The starting design was a 70-residue minibinder with two helices, both laid against a largely helical surface of the mobilization protein MobC from Motilibacter. Every structure and binding outcome described here was predicted by computer, and none was measured.

Target: MDEASGPAEQGSRAGESPAVGRHREHQFPGRPHRVHARFTVEEWVELTQAAERAGLTPTGYVAASAMATARGTTPPVGSVARDALGELMDARRALTAFATNVNQAAKVLNSGGEAPEWLARAAGLSGQAVRRIDKATIELMRKMP

Starting design: PEDYKDLAKIFKEIFEELFEEFFEEIKEPDGDDPKDEKALRIFKKLAKELFNSFLDVFEAFLKKLELADK

A model of the two together, with the target as the first chain:
């Protein structure tokens, strides 16, 4: 005698709410069709390296590359640009915080007189560095699919 | 790996140029101005925090270059 459906009264009104993690991990069906392909050792090494650069498993790389060819679109390319973009954003964030903190310190120093001029210039140099990072970021974004 | 080499070079140039100019700005403070001494302590603290953040980024580039070289 199985109560497979569980308590029906607990829909929307019982004091029990679904835990956030109780969301069923809704999985779309994967790719259900298979192709059996064979590679030489040299081909396998090259394939594995290309897949790793694209952030894909070898099987995922093969599927994505075949579909790109079939669709006339760009095959999967490395995720190096996305990884590097995050690192550039972190550096940009640090420069912006530095400039903000320097300007705040200058305000505190000015409460009793003038802050040294070189302190404000240091904040300005950070702005120049941010512009160089932004330029590098634009170039990386041009490489992203 | 060449993309990470290029990025590491750009980051190194930014780091060197930025901190070379910082060094020039505070290399010879004006006389015995007490505000310069207090400002220098504050700047050293903030610059250390910035240096540590840049080193973390640079280390990340080097790790990815090392992994990509395999």
């Amino acid at each position: 005698m199985d109560e497979a459906s569980g308590p029906a009264e607990q829909g929307s009104r019982a004091g029990e709410s679904p835990a956030v993690g109780r969301h069923r991990e809704h999985q779309f069906p994967g790719r259900p069709h298979r192709v059996h392909a064979r590679f030489t050792v040299e081909e396998w090494v090259e394939l594995t390296q290309a897949a790793e650069r694209a952030g894909l498993t070898p099987t995922g790389y093969v599927a994505a590359s075949a579909m790109a060819t079939a669709r006339g679109t760009t095959p999967p390319v490395g995720s190096v640009a996305r990884d590097a973009l995050g690192e550039l954003m972190d550096a940009r964030r640090a420069l912006t915080a530095f400039a903000t903190n320097v300007n705040q310190a200058a305000k505190v120093l000015n409460s009793g007189g003038e802050a040294p001029e070189w302190l404000a210039r240091a904040a300005g140099l950070s702005g120049q560095a941010v512009r160089r990072i932004d330029k590098a970021t634009i170039e990386l974004m041009r490489k992203m699919p | 790996p060449e993309d990470y080499k290029d990025l590491a070079k750009i980051f190194k140039e930014i780091f060197e140029e930025l901190f070379e100019e910082f060094f020039e700005e505070i290399k010879e403070p004006d006389g015995d101005d007490p505000k310069d001494e207090k400002a220098l302590r504050i700047f050293k603290k903030l610059a250390k925090e910035l240096f540590n953040s840049f080193l973390d980024v640079f280390e990340a580039f080097l790790k990815k270059l090392e992994l990509a070289d395999k």

Nonpolar binder residues, including F22, F43, L46 and L50, gathered around target F98. At one end, binder Y4 lay against target V80, and at the other, binder I26 and A39 met target W118. Salt bridges lined the edges. Each new design was built from the parent, meaning the best design so far, and compared with it.

## Design 1

With E25->I, predicted affinity for the target rose relative to the parent. Binder E25 had formed a salt bridge with target R121. Isoleucine gave that up but packed against target W118, R121, A122 and L125, while binder E28 took over the pairing with R121. A branched hydrocarbon probably suited this mostly nonpolar patch better than a charge did. This design became the parent.

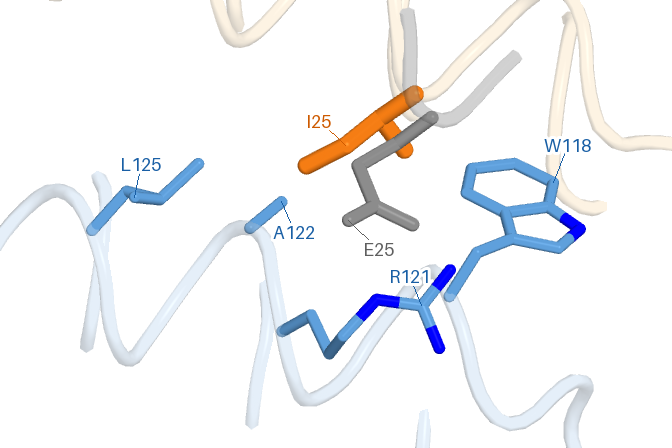
E25->I beside target W118, R121, A122 and L125, with the old side chain gray, the new one orange and target residues blue. Throughout, dashed lines are the polar contacts of just the one model drawn; the text follows the consensus of the predictions, so the two can differ.

## Design 2

Y4->R was a large loss for predicted binding. Binder Y4, early in helix 1, had rested on target V80 and A81, and with arginine the complex could not be modelled reliably. A flexible, charged side chain was presumably a poor substitute for a ring on these small nonpolar residues. The parent was kept.

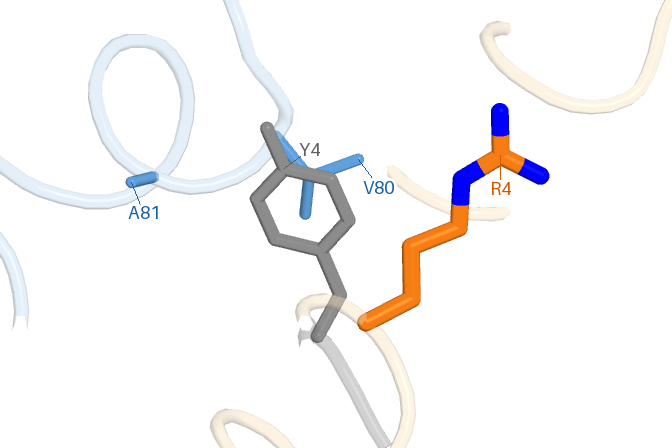
Y4->R near target V80 and A81.

## Design 3

The D3->S + I25->A + F61->H variant was modelled as a much weaker binder and was dropped. Binder D3 had paired with target K143, I25 had covered the patch beside W118, and F61 had lain on A84 and E87. The variant's position on the target was uncertain. Losing a charge, shrinking a side chain and making a ring polar could each have contributed.

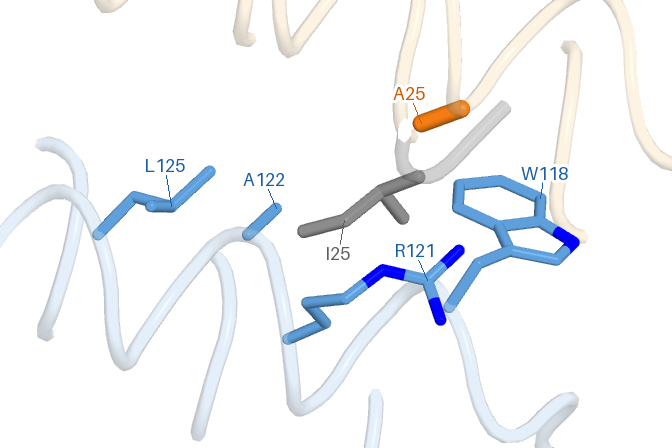
I25->A beside target W118, R121, A122 and L125.

## Design 4

In the Y4->P + K35->F + A39->F variant, predicted recognition of the target was far poorer, and the parent stayed. Binder K35 had hydrogen-bonded to the backbone of target E114, and A39 had sat against P116 and W118. No dependable complex emerged. Two new rings may have crowded that corner, or proline may have served poorly where Y4 had covered target V80.

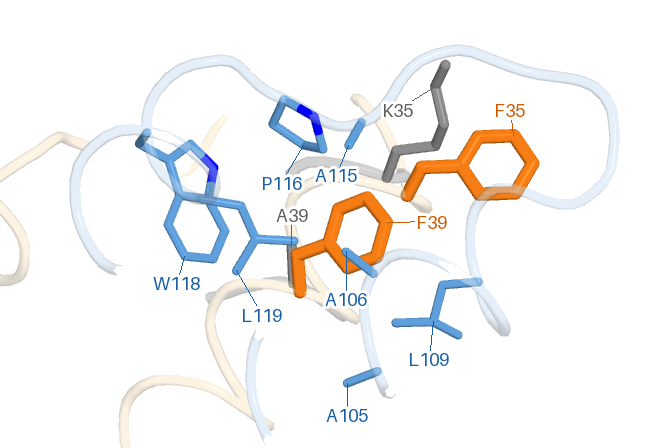
A39->F and K35->F near target L109, P116, W118 and L119.

## Design 5

For K35->V + L40->A + K64->G, computed affinity fell sharply, and the design was set aside. These helix 2 replacements removed the side chains that had hydrogen-bonded to target E114, touched W118 and paired with E87, respectively. Glycine also tends to loosen a helix. With no trustworthy placement of the variant, the effects could not be separated.

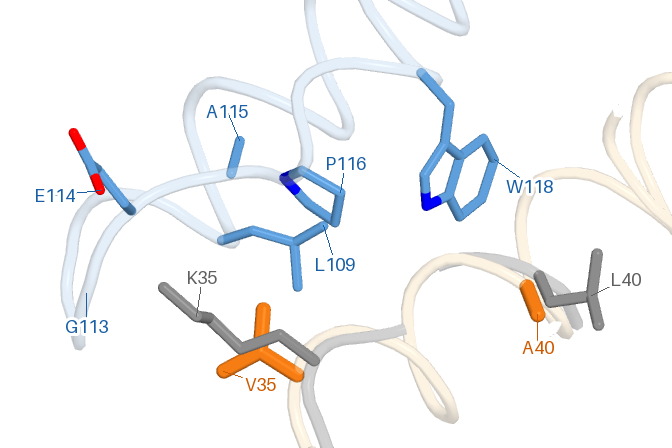
K35->V and L40->A near target E114, P116 and W118.

## Design 6

L7->F + F22->T + L46->V + L50->Q amounted to a heavy loss for predicted binding and was discarded. Binder L7 had touched target L140, while F22, L46 and L50 had all met target F98. The model found no convincing arrangement for the variant. Smaller or more polar side chains plausibly left F98 poorly covered, though no replacement was isolated.

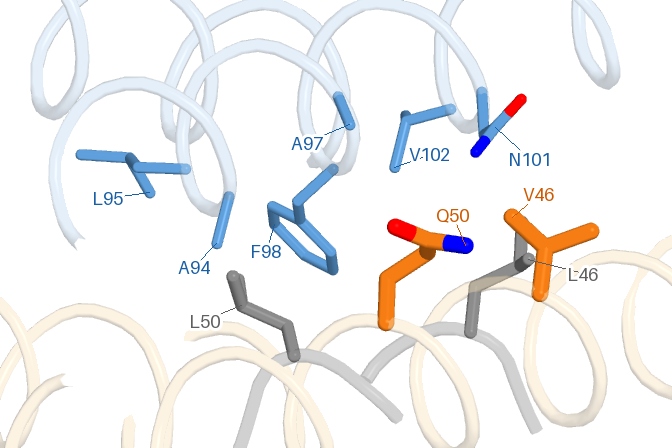
L50->Q and L46->V near target L95, F98, N101 and V102.

## Design 7

The L40->A variant, modelled with the target, was seemingly a weaker binder and was not kept. Binder L40 had leaned on target W118, and shortening it was enough to make the binder's placement uncertain. Alanine probably could not reach the indole ring. This replacement may therefore have explained part of the loss in design 5.

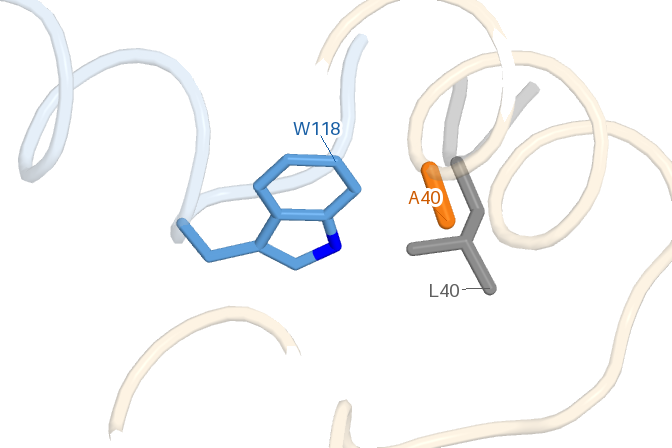
L40->A beside target W118.

## Design 8

With I14->R + K35->L + A39->V + V57->I, predicted recognition was much poorer, so the parent remained. Binder I14 had packed on target R132 and I133, K35 and A39 near P116, and V57 on E87, D90 and A91. The variant had no reliable docked structure. An arginine facing target R132 may have been repelled, but the other replacements could also have mattered.

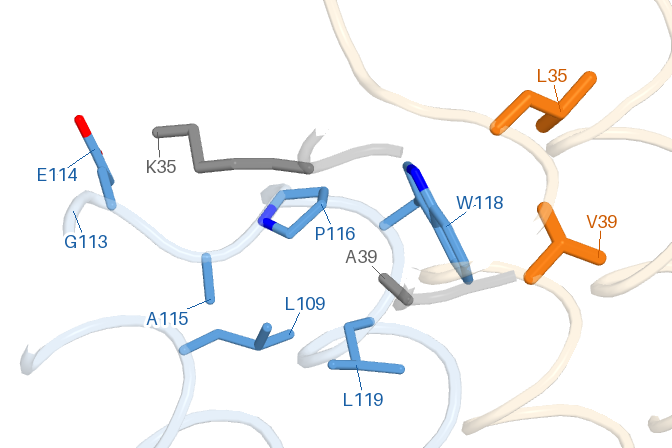
A39->V and K35->L, laid onto the parent's pose near target E114, P116 and W118.

## Design 9

For K38->A + L40->E + L46->I + A68->Q, predicted affinity dropped steeply, and nothing was carried forward. These binder positions had touched target L109, W118, the F98 patch and V80, respectively. The new interface could not be placed with confidence. A charge replacing L40 was one suspect, since design 7 had suggested that this leucine mattered.

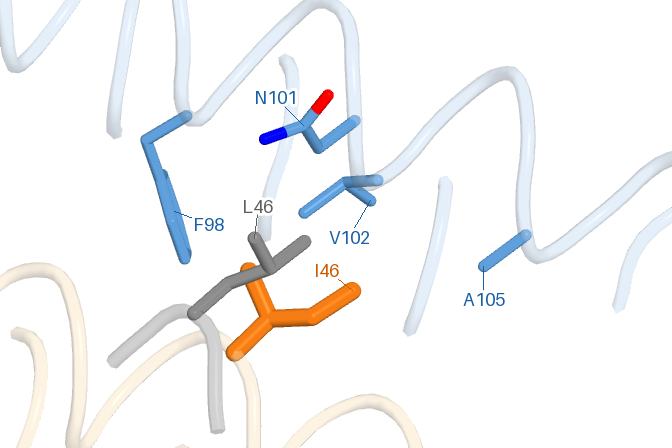
L46->I near target F98, N101, V102 and A105.

## Design 10

P29->I was a large gain for predicted binding and gave the new parent. Both side chains, late in helix 1, touched target W118, so their contacts alone did not explain it. Isoleucine may have covered the ring better, or steadied the helix by restoring the backbone NH that proline lacks. Elsewhere, binder Y4, I14 and A60 picked up target A84, A129 and E87, respectively, while I25 lost L125.

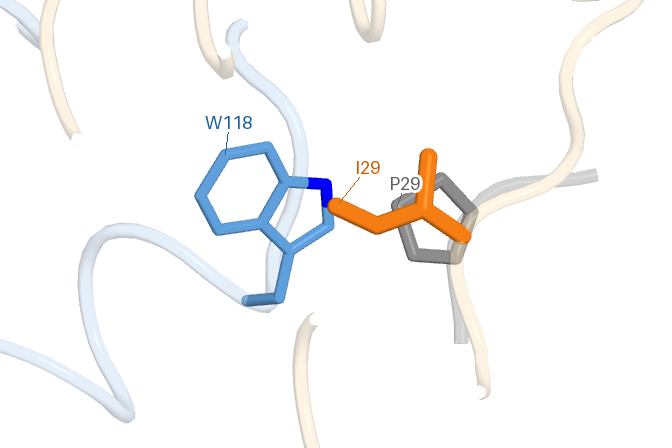
P29->I beside target W118, with the old binder laid onto the new pose.

## Design 11

The F22->L + A60->N + F61->L + K70->Q variant was modelled as a stronger binder and became the parent. Binder L22 kept target F98 and A122 but let go of L125, and L61 kept A84 and E87 but not L88. N60 added a hydrogen bond to target E87, while position 70 stayed clear of the target. The new bond or the trimmer side chains may have helped, but the credit could not be divided.

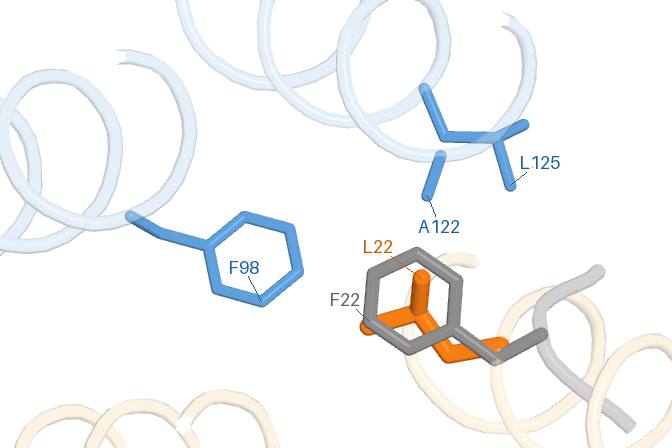
F22->L near target F98, A122 and L125.

## Design 12

In the A39->L + A47->V + F51->L variant, predicted recognition improved, and all three replacements were carried forward. Binder A39 had by then touched only target W118, whereas leucine also reached A105, L109, P116 and L119. V47 settled on target F98, which alanine had merely grazed, and position 51 made no lasting contact before or after. Fuller nonpolar packing was the likely reason, although no replacement was tested alone.

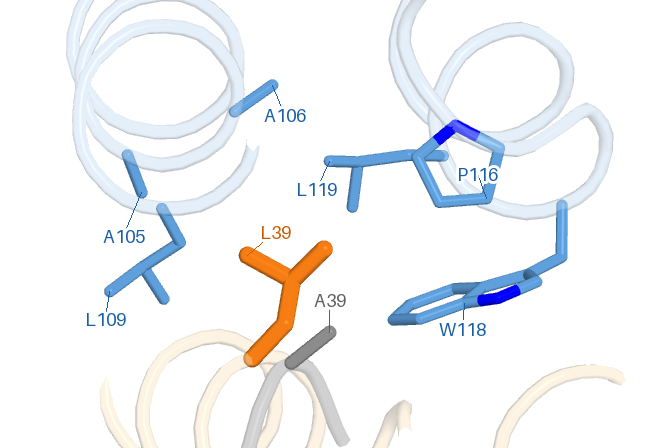
A39->L among target A105, L109, P116, W118 and L119.

## Design 13

For E2->D + I14->T + E21->R, computed affinity fell far below that of the parent, which was kept. Binder T14 still met target A129 and R132 but lost I133. R21 stayed on target L125 but forfeited the salt bridge to R121, putting like charges near each other. Either change could have hurt, while position 2 had no stable contact in either form.

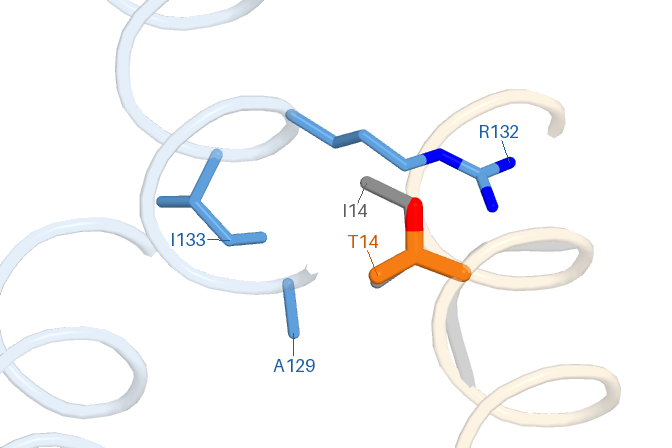
I14->T near target A129, R132 and I133.

## Design 14

L7->F + I10->F + L22->I + V57->A was a large loss for predicted binding and was rejected. Binder F10 gained packing on target R132 and A136, but F7 lost L88, I22 only brushed F98 and L125, and A57 scarcely reached E87. Binder I14 also slipped off target A129 and I133, and the N60 hydrogen bond disappeared. Added bulk apparently did not make up for the looser fit elsewhere.

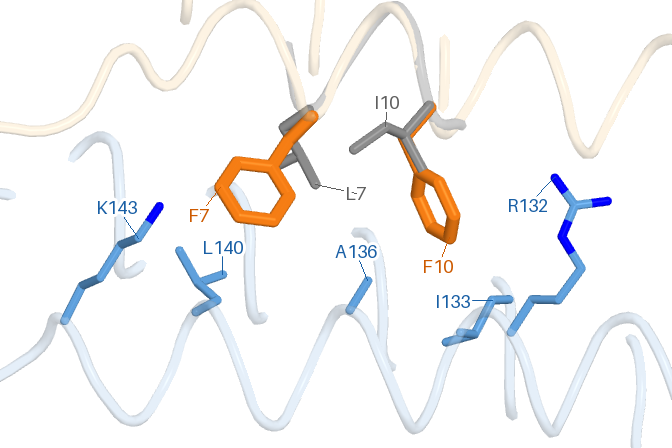
L7->F and I10->F near target R132, A136 and L140, with the old binder laid onto the new pose.

## Design 15

The R41->E variant was seemingly no different as a binder in the model, and the parent stood. Neither side chain at this helix 2 position held a contact with the target, which probably explained why reversing the charge mattered so little.

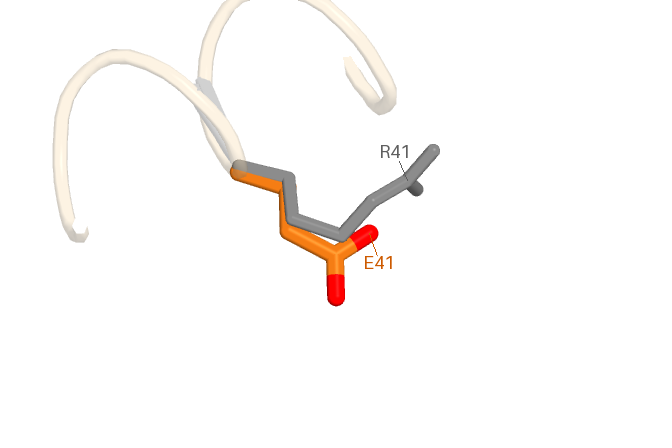
R41->E, with the old binder laid onto the new pose and no target residue close enough to draw.

## Design 16

With I25->G, predicted recognition was far poorer, and the design was dropped. Binder I25 had packed on target W118, R121 and A122, and glycine kept none of these contacts. A new salt bridge from binder E13 to target R132 did not compensate. Together with design 1, this suggested that the position needed nonpolar bulk, though glycine may also have weakened the helix.

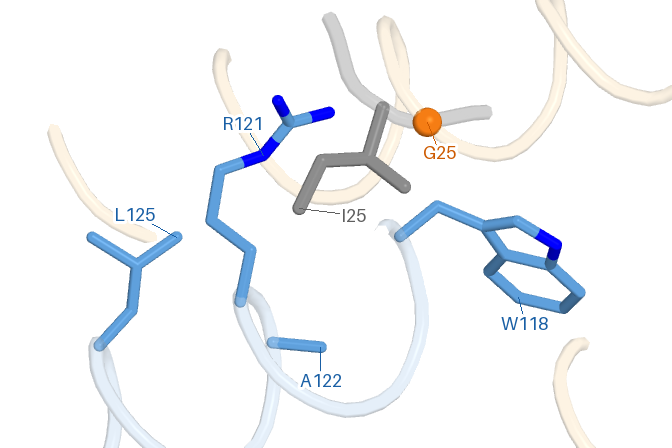
I25->G beside target W118, R121, A122 and L125.

## Design 17

For I25->G + D36->F + L39->H + L61->F, predicted affinity fell greatly, leaving the parent in place. Binder D36 had hydrogen-bonded to target W118, L39 had filled the nonpolar corner beside it, and L61 had touched A84 and E87. The model gave no credible complex. I25->G had already been costly alone, so little could be concluded about the others.

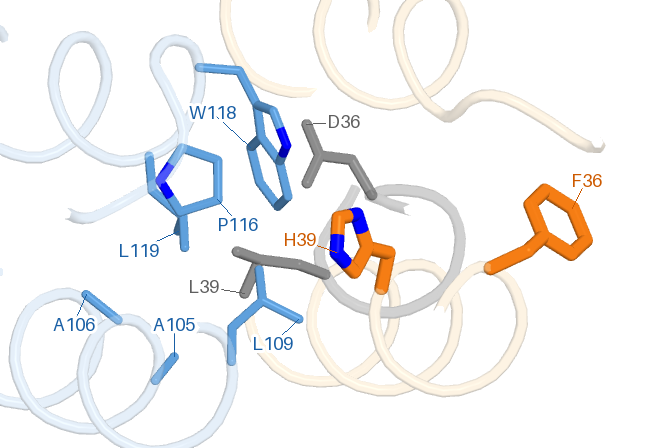
L39->H and D36->F near target L109, P116, W118 and L119.

## The overall best and what the target favored

Design 12 was the best, with a confidently modelled interface and far better predicted binding than the start. It carried F22->L + E25->I + P29->I + A39->L + A47->V + F51->L + A60->N + F61->L + K70->Q.

Final design: PEDYKDLAKIFKEIFEELFEELFEIIKEIDGDDPKDEKLLRIFKKLVKELLNSFLDVFENLLKKLELADQ

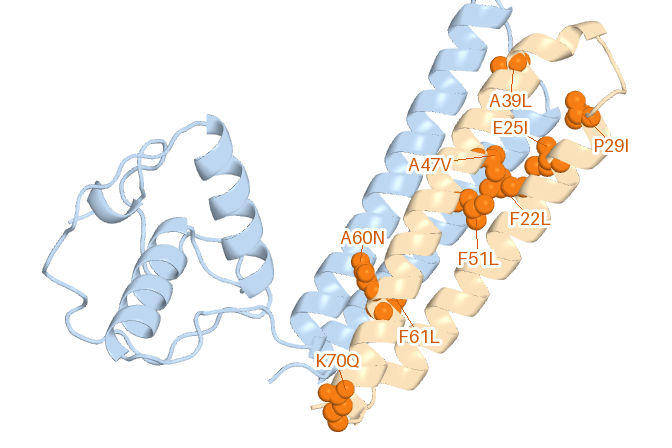
The final complex, with the target pale blue, the binder pale orange and side chains that differ from the start as orange spheres.

The predictions favored nonpolar side chains around target W118. The firmest evidence, from single replacements, supported isoleucine at binder positions 25 and 29 and leucine at 40, while L39 arrived in a favorable group. Target F98 was covered by binder L22, F43, L46, V47 and L50. Binder Y4, whose replacement by arginine was costly, covered target V80 and A81, with L7 nearby on L88 and L140.

At the edges, the best model paired binder E17 with target R132, E21 and E28 with R121, D36 with W118, and N60 and K64 with E87. The predictions argued against shrinking binder residues 25 or 40 and, less directly, against polar residues around target F98 or positive charges facing target R121 and R132.